The target is a MoaD/ThiS family protein from Kocuria.

Target sequence: MTVHYFAAAKAARGVETEELDISDLGNGSPTTLADVLAHLGSAHTEGRASGKTLTEVFARCTFLVDGTSSRREDAVPSTGRLDIMPPFAGG

Starting minibinder sequence: SLARYRRVLNFFKANIRDSPADVDIVAEYFRFSGEALRGLRDIRAHAIRKGFSKKTIAYLDRKIKEAQ

Modelled complex:
């Protein structure tokens, strides 16, 4: 699956996109969005100079799985795109 | 795909505010998806309908020009 980081999430992760193999993250169960986010947050601590870890940034993000806003308990496909969208600031 | 484009466009319409910072988020997404011109034009039409400021519309126009 392709992961795409925007704004503060990109700053915290240090890259714009990455390919992620999620097949083993569910430990035999269907991989959930929560499993993916936990893996990314534990594997990457770069960007703390921005004042926030990737895990801290995730707390304020919306997650689009192939363009659909998804909850942490939702299963995610092994292929497709995860967009990690920051909160819109203009309001 | 067209279905994904429509879903993301609707997400942006529901969330974008009258701010150049929010325009940057939209521009970055559509640049990545290879649909910058179409996406920004659709968002510009929405911004006009919602009465966004001249500053934000001008910023959208700049991003559209950069995408051409």
């Amino acid at each position: 699956m392709t992961v795409h980081y925007f704004a503060a999430a990109k700053a915290a992760r240090g890259v714009e996109t990455e390919e992620l193999d999620i097949s083993d993250l569910g430990n035999g169960s269907p991989t959930t969005l929560a499993d993916v986010l936990a893996h990314l947050g534990s594997a990457h601590t770069e960007g703390r100079a921005s004042g926030k870890t990737l895990t801290e940034v995730f707390a304020r993000c919306t997650f689009l799985v192939d363009g659909t806003s998804s909850r942490r308990e939702d299963a995610v496909p092994s292929t497709g795109r995860l967009d990690i969208m920051p909160p819109f600031a203009g309001g | 795909s067209l279905a994904r484009y429509r879903r993301v466009l609707n997400f942006f319409k529901a969330n974008i505010r009258d701010s150049p910072a929010d325009v940057d988020i939209v521009a970055e997404y559509f640049r990545f998806s290879g649909e910058a011109l179409r996406g920004l034009r659709d968002i510009r039409a929405h911004a006009i309908r919602k009465g966004f400021s001249k500053k934000t519309i001008a910023y959208l126009d700049r991003k559209i020009k950069e995408a051409q």

All structures and binding effects described here are computed predictions, and none has been measured.

What does p.Asp22Glu, in the binder's second helix, do to the starting design, our first reference? The candidate ranks about the same, so the edit is not kept. The longer acid still rests against target Phe88 but loses the hydrogen bond to the backbone of target Ala89, while binder Val8 gains contact with target Gly67.

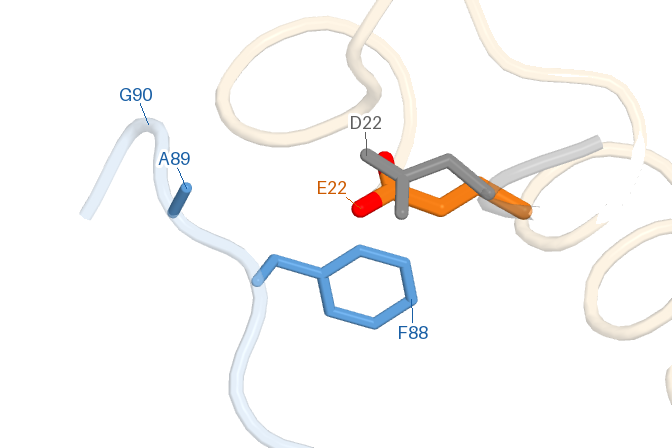
The p.Asp22Glu edit beside target Phe88, Ala89 and Gly90, with the old side chain gray, the new one orange and target residues blue. Each close-up shows one of several predicted models, with close polar atoms joined by dashes; only those that persist from model to model count as bonds in the text.

How does shortening another acid on that helix, p.Glu28Asp, compare? It comes out level with the reference, which stays. Like glutamate, aspartate lies against target Phe6, forms a salt bridge with target Lys10 and sits near the like-charged target Glu16. Either length appears to serve.

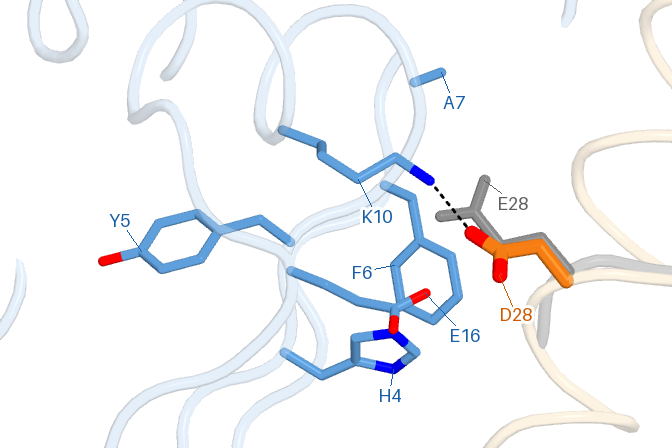
The p.Glu28Asp edit near target Phe6, Lys10 and Glu16.

What follows from p.Arg7Leu + p.Val8Ile + p.Phe11Thr + p.Arg31Gln? This candidate ranks far worse and is dropped, with no reliable model of its complex. In the reference, binder Phe11 covers target Thr62, Leu64, Met85 and Phe88, binder Arg7 hydrogen-bonds to target Asp66 and Thr68, and binder Arg31 pairs with target Glu16. Losing both nonpolar bulk and polar links may explain the fall, but no single edit can be blamed.

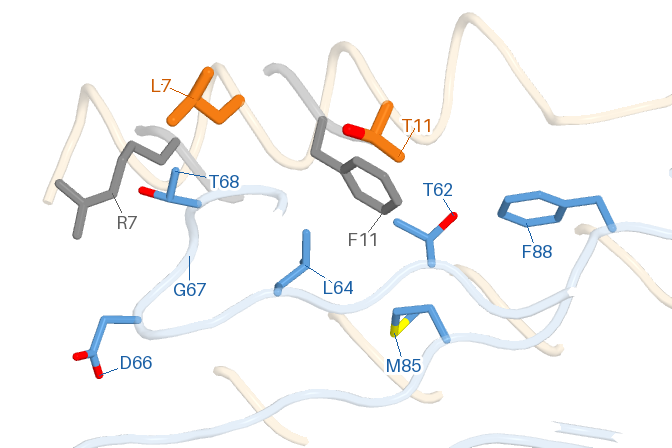
The p.Phe11Thr + p.Arg7Leu edits among target Leu64, Asp66, Thr68, Met85 and Phe88.

Does p.Arg17Ser, in the loop after the binder's first helix, make a difference? It ranks better and becomes the reference. The arginine has no lasting contact with the target, and serine only grazes target Ala89 and Gly90. A small, uncharged residue may fit more easily beside the target's tail, though such faint contacts explain little.

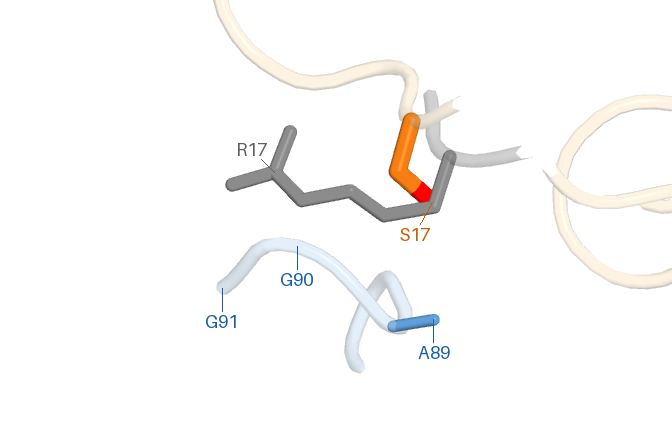
The p.Arg17Ser edit beside target Ala89, Gly90 and Gly91.

With Ser17 in the binder, how does p.Tyr29Asp fare? It is far inferior by the score and is discarded. From the second helix, the tyrosine touches target Phe6 and Asp83 and hydrogen-bonds to target Arg81. The candidate cannot be placed with confidence, but aspartate would remove the ring and bring a negative charge toward target Asp83, both plausible costs.

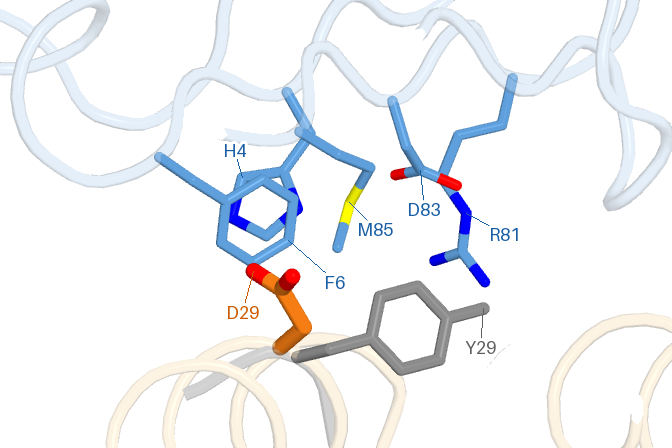
The p.Tyr29Asp edit, overlaid on the reference pose, near target Phe6, Arg81 and Asp83.

What happens when p.Asp22Glu is made in the present reference? It ranks far better and is carried forward. Glutamate now retains both the contact with target Phe88 and the hydrogen bond to the backbone of target Ala89. Binder Asn15 gains backbone-to-backbone hydrogen bonds with target Gly90 and Gly91, and binder Val8 meets target Leu64. Only binder Ser17 distinguishes this candidate from the first, which suggests that the glutamate's value depends on the nearby loop.

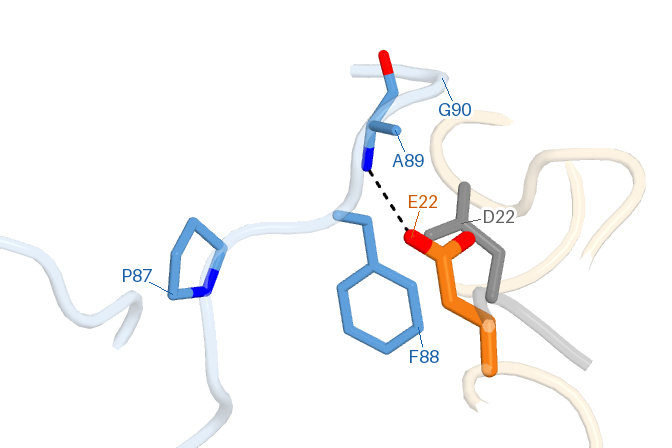
The p.Asp22Glu edit alongside target Pro87, Phe88, Ala89 and Gly90.

Where does p.Asn15His, at the end of the first helix, leave the design? Its rank is essentially unchanged, and asparagine stays. Histidine still touches target Phe88 and Gly91 and bonds to the backbones of target Gly90 and Gly91. The asparagine's hydrogen bonds use its main chain, which may be why the side chain can be exchanged.

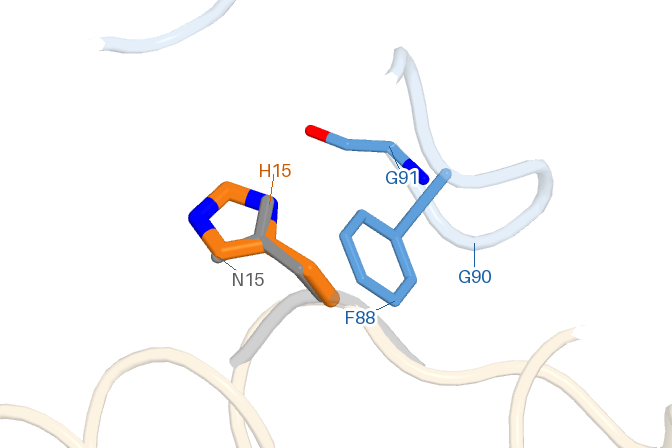
The p.Asn15His edit next to target Phe88, Gly90 and Gly91.

How about p.Arg4Glu + p.Arg7Gln + p.Phe11Leu + p.Tyr29Arg? The combination ranks far worse, yields no trustworthy bound structure and is set aside. Binder Arg4 forms a salt bridge with target Asp66 in the reference, so glutamate there could turn attraction into repulsion. The binder also gives up Arg7 and two rings that touch target Met85, and these effects cannot be separated.

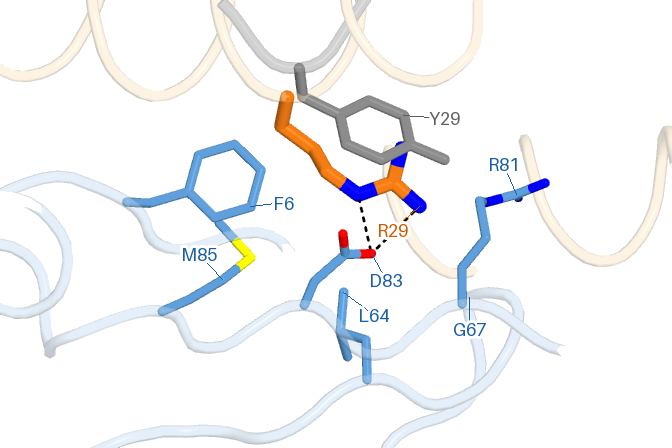
The p.Tyr29Arg edit near target Phe6, Arg81, Asp83 and Met85.

What does p.Arg4Tyr do on its own in the first helix? By the score it is far inferior, so arginine remains. Tyrosine lies against target Asp66 and Gly67 but has no charge for the salt bridge. Further along, binder Arg7, Val8 and Phe11 lose their respective links to target Thr68, Leu64 and Met85, suggesting that the helix sits less snugly.

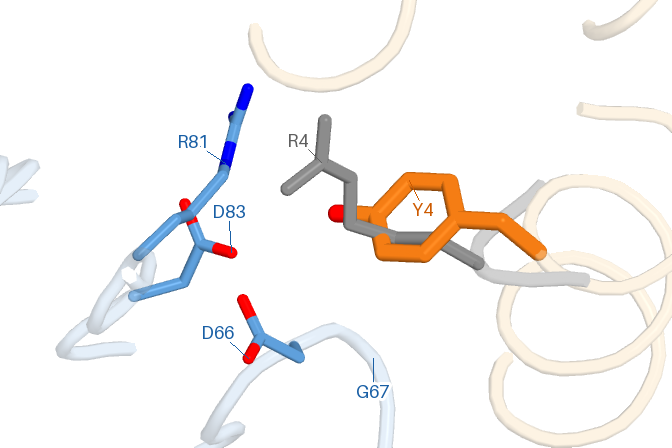
The p.Arg4Tyr edit beside target Asp66, Gly67 and Arg81.

What is the effect of trading an acid for a branched hydrocarbon with p.Glu22Ile? The candidate ranks far worse and is not kept. Isoleucine still touches target Phe88, but the hydrogen bond to target Ala89 disappears, as does the one between binder Asn15 and target Gly90. Nonpolar contact alone seems insufficient to hold the target's tail here.

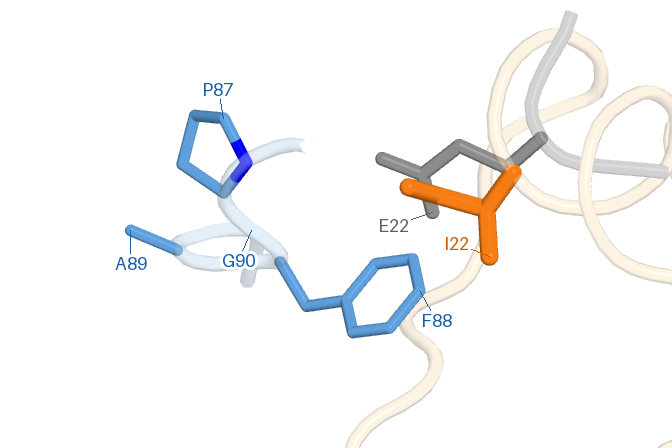
The p.Glu22Ile edit alongside target Phe88, Ala89 and Gly90.

How does the design respond to p.Arg7Val + p.Phe11Lys + p.Glu22Leu + p.Glu28Asp? It ranks far worse, with no dependable placement on the target, and the reference stands. Lysine would bring a charge to the largely nonpolar patch under binder Phe11, while valine and leucine offer no side-chain hydrogen bonds. These are likelier causes than p.Glu28Asp, which is neutral alone in the starting design.

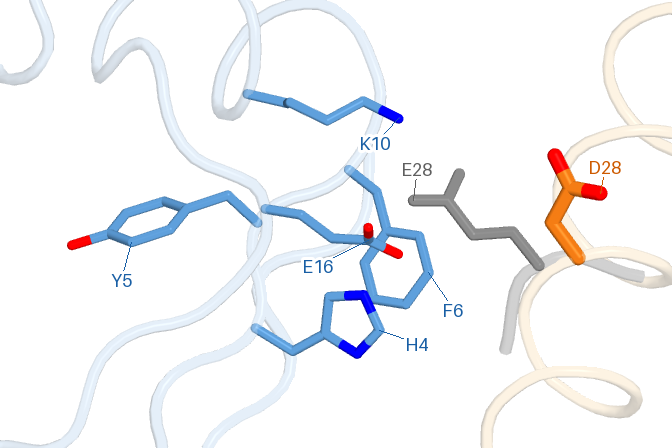
The p.Glu28Asp edit, overlaid on the reference pose, near target Phe6, Lys10 and Glu16.

What if one positive residue replaces another, as in p.Arg4Lys? The result is inferior by the score, and the edit is dropped. Lysine touches target Asp66 without forming the salt bridge, binder Arg7 loses its packing against target Gly67, and binder Val8 leaves target Leu64. Arginine's reach and broad guanidinium group may matter beyond its charge.

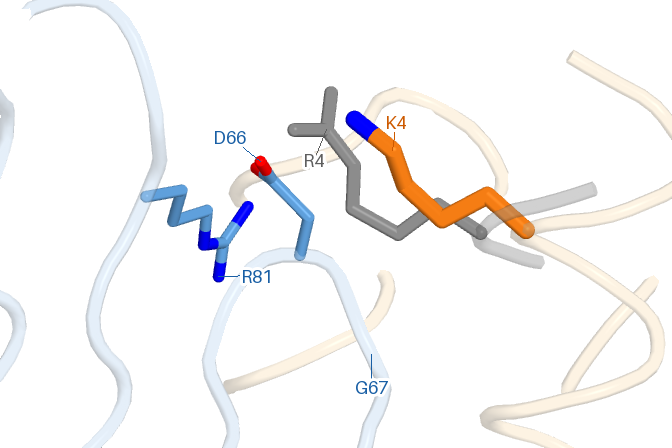
The p.Arg4Lys edit beside target Asp66, Gly67 and Arg81.

Where does p.Arg7Tyr + p.Ile16Val + p.Glu22Phe + p.Glu28Gln land? It ranks far worse and is rejected. Binder Tyr7 bonds to the backbone of target Ser69 in place of arginine's bonds to target Asp66 and Thr68. Binder Gln28 exchanges the salt bridge with target Lys10 for a bond to the backbone of target Tyr5. Binder Phe22 loses the bond to target Ala89, and binder Val16 makes no stable contact. The new interactions apparently fail to repay the losses, though each edit's share is unknown.

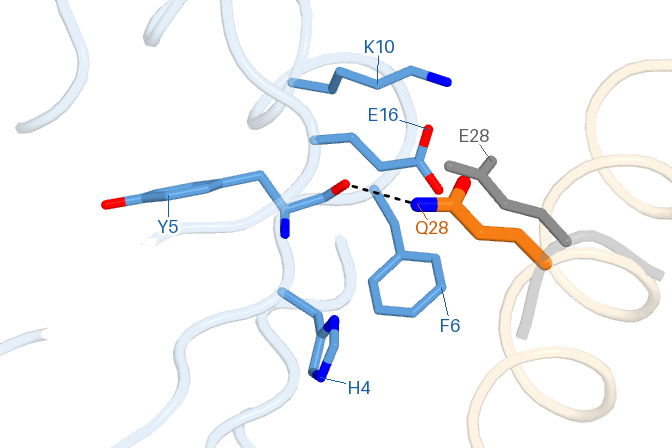
The p.Glu28Gln edit among target Tyr5, Phe6, Lys10 and Glu16.

Taken alone, what does p.Arg7Met change? The candidate ranks worse, so arginine is retained. Methionine only brushes target Gly67 and Thr68, whereas arginine hydrogen-bonds to target Thr68 and the backbone of target Asp66. This target loop appears to favor a hydrogen-bond donor over a side chain that is merely long and flexible.

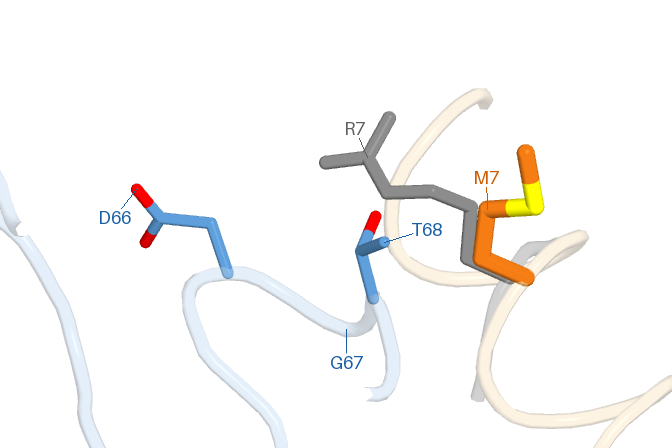
The p.Arg7Met edit next to target Asp66, Gly67 and Thr68.

What comes of p.Arg4Thr + p.Val8Ile + p.Glu22Leu + p.Ser33Phe? Far inferior by the score, it is left behind, and its binding geometry is uncertain. It removes binder Arg4 and Glu22, the partners of target Asp66 and Ala89. Single replacements at those positions are already costly, but the added bulk at binder positions 8 and 33 could also contribute.

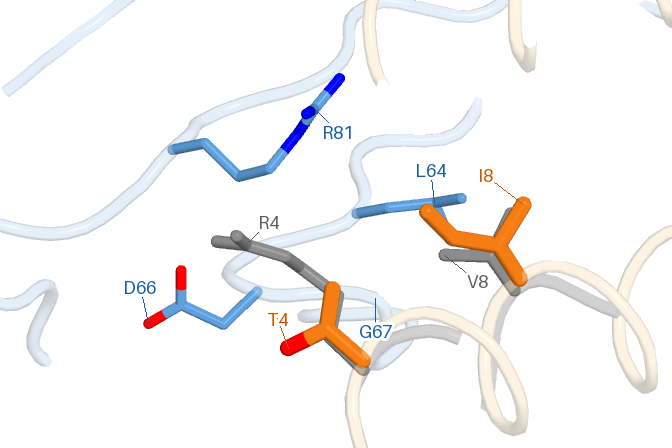
The p.Arg4Thr + p.Val8Ile edits near target Leu64, Asp66, Gly67 and Arg81.

And what comes of p.Ile16Leu + p.Glu28Asp + p.Phe32Arg + p.Ser33Asp? It ranks better, and all four edits enter the reference. Where binder Phe32 rests on target His4, Thr17 and Arg81, arginine forms a salt bridge with target Glu16 and hydrogen-bonds to target His4 and the backbones of target Tyr5 and Glu16. Binder Asp33 pairs with target Arg81, which serine scarcely reaches. Binder Leu16 settles against target Phe88, and binder Asp28 preserves the glutamate's contacts. The added polar links plausibly outweigh losses such as binder Arg4's salt bridge, but no edit can be credited alone.

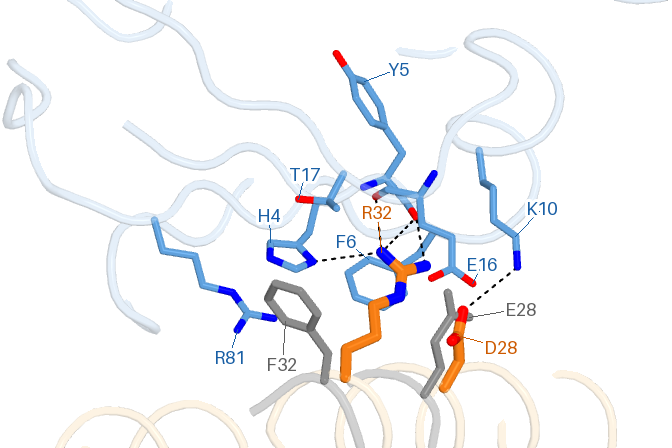
The p.Phe32Arg + p.Glu28Asp edits among target His4, Tyr5, Phe6, Lys10 and Glu16.

How much does p.Arg31Ile, on the second helix, matter? The rank hardly moves, and the reference is kept. Isoleucine gives up the salt bridge with target Glu16 and finds no steady partner. That bridge may be dispensable because binder Arg32 engages the same glutamate.

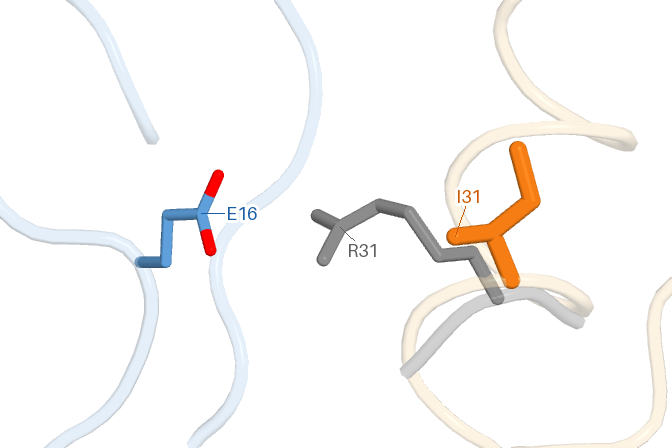
The p.Arg31Ile edit beside target Glu16.

What about the neighboring edit, p.Arg32Trp? This candidate ranks far worse and is not adopted. Tryptophan touches target His4, Glu16 and Thr17 and hydrogen-bonds to that glutamate, but lacks the salt bridge and the bonds to target His4 and the target backbone. Arginine's polar network seems more valuable here than a large aromatic surface.

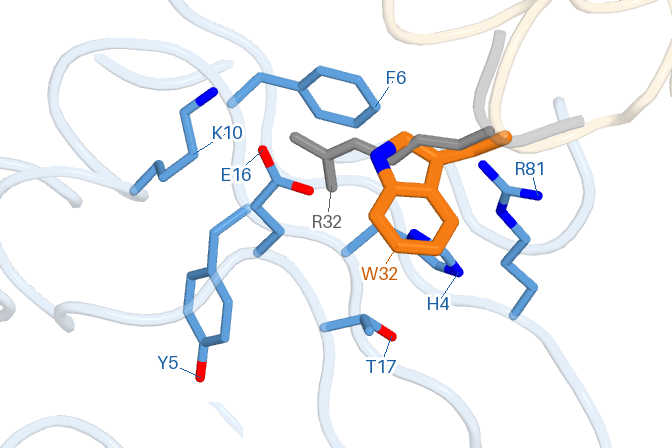
The p.Arg32Trp edit among target His4, Tyr5, Glu16 and Thr17.

The best design overall carries p.Ile16Leu + p.Arg17Ser + p.Asp22Glu + p.Glu28Asp + p.Phe32Arg + p.Ser33Asp. It ranks far better than the start, and its interface is predicted with confidence.

Final sequence: SLARYRRVLNFFKANLSDSPAEVDIVADYFRRDGEALRGLRDIRAHAIRKGFSKKTIAYLDRKIKEAQ

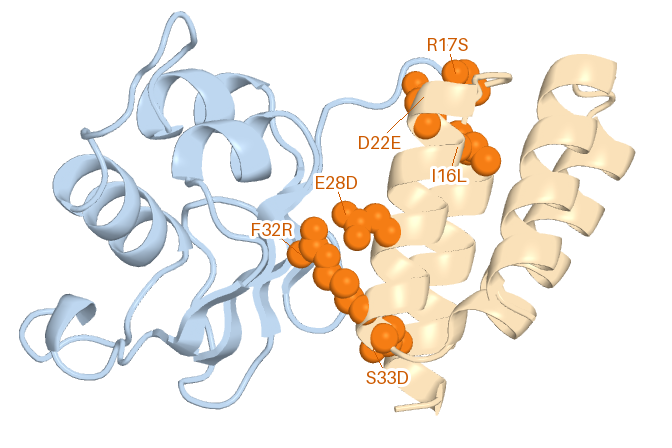
The whole final complex, with the target pale blue, the binder pale orange and side chains that differ from the start as orange spheres.

The predictions favor a nonpolar center with well-matched polar edges. In the center, binder Phe11, Phe12, Leu16, Ile25 and Tyr29 together cover target Phe6, Leu64, Met85 and Phe88. At one edge, arginines at binder positions 4 and 7 suit the target loop from Asp66 to Thr68. Along the target's tail, the preferred arrangement combines binder Ser17 and Glu22 with backbone bonds from binder position 15, where asparagine or histidine serves. At the remaining edge, binder Arg32 meets target Glu16, an acid of either length at binder position 28 meets target Lys10, and binder Asp33 meets target Arg81, although the acids' separate worth is untested. Binder position 31 can do without its charge when Arg32 is present.

The predictions argue against lysine or tyrosine at binder position 4, methionine at 7, isoleucine at 22, aspartate at 29 and tryptophan at 32. They also disfavor every combination that replaces binder Phe11, though that position is never edited alone.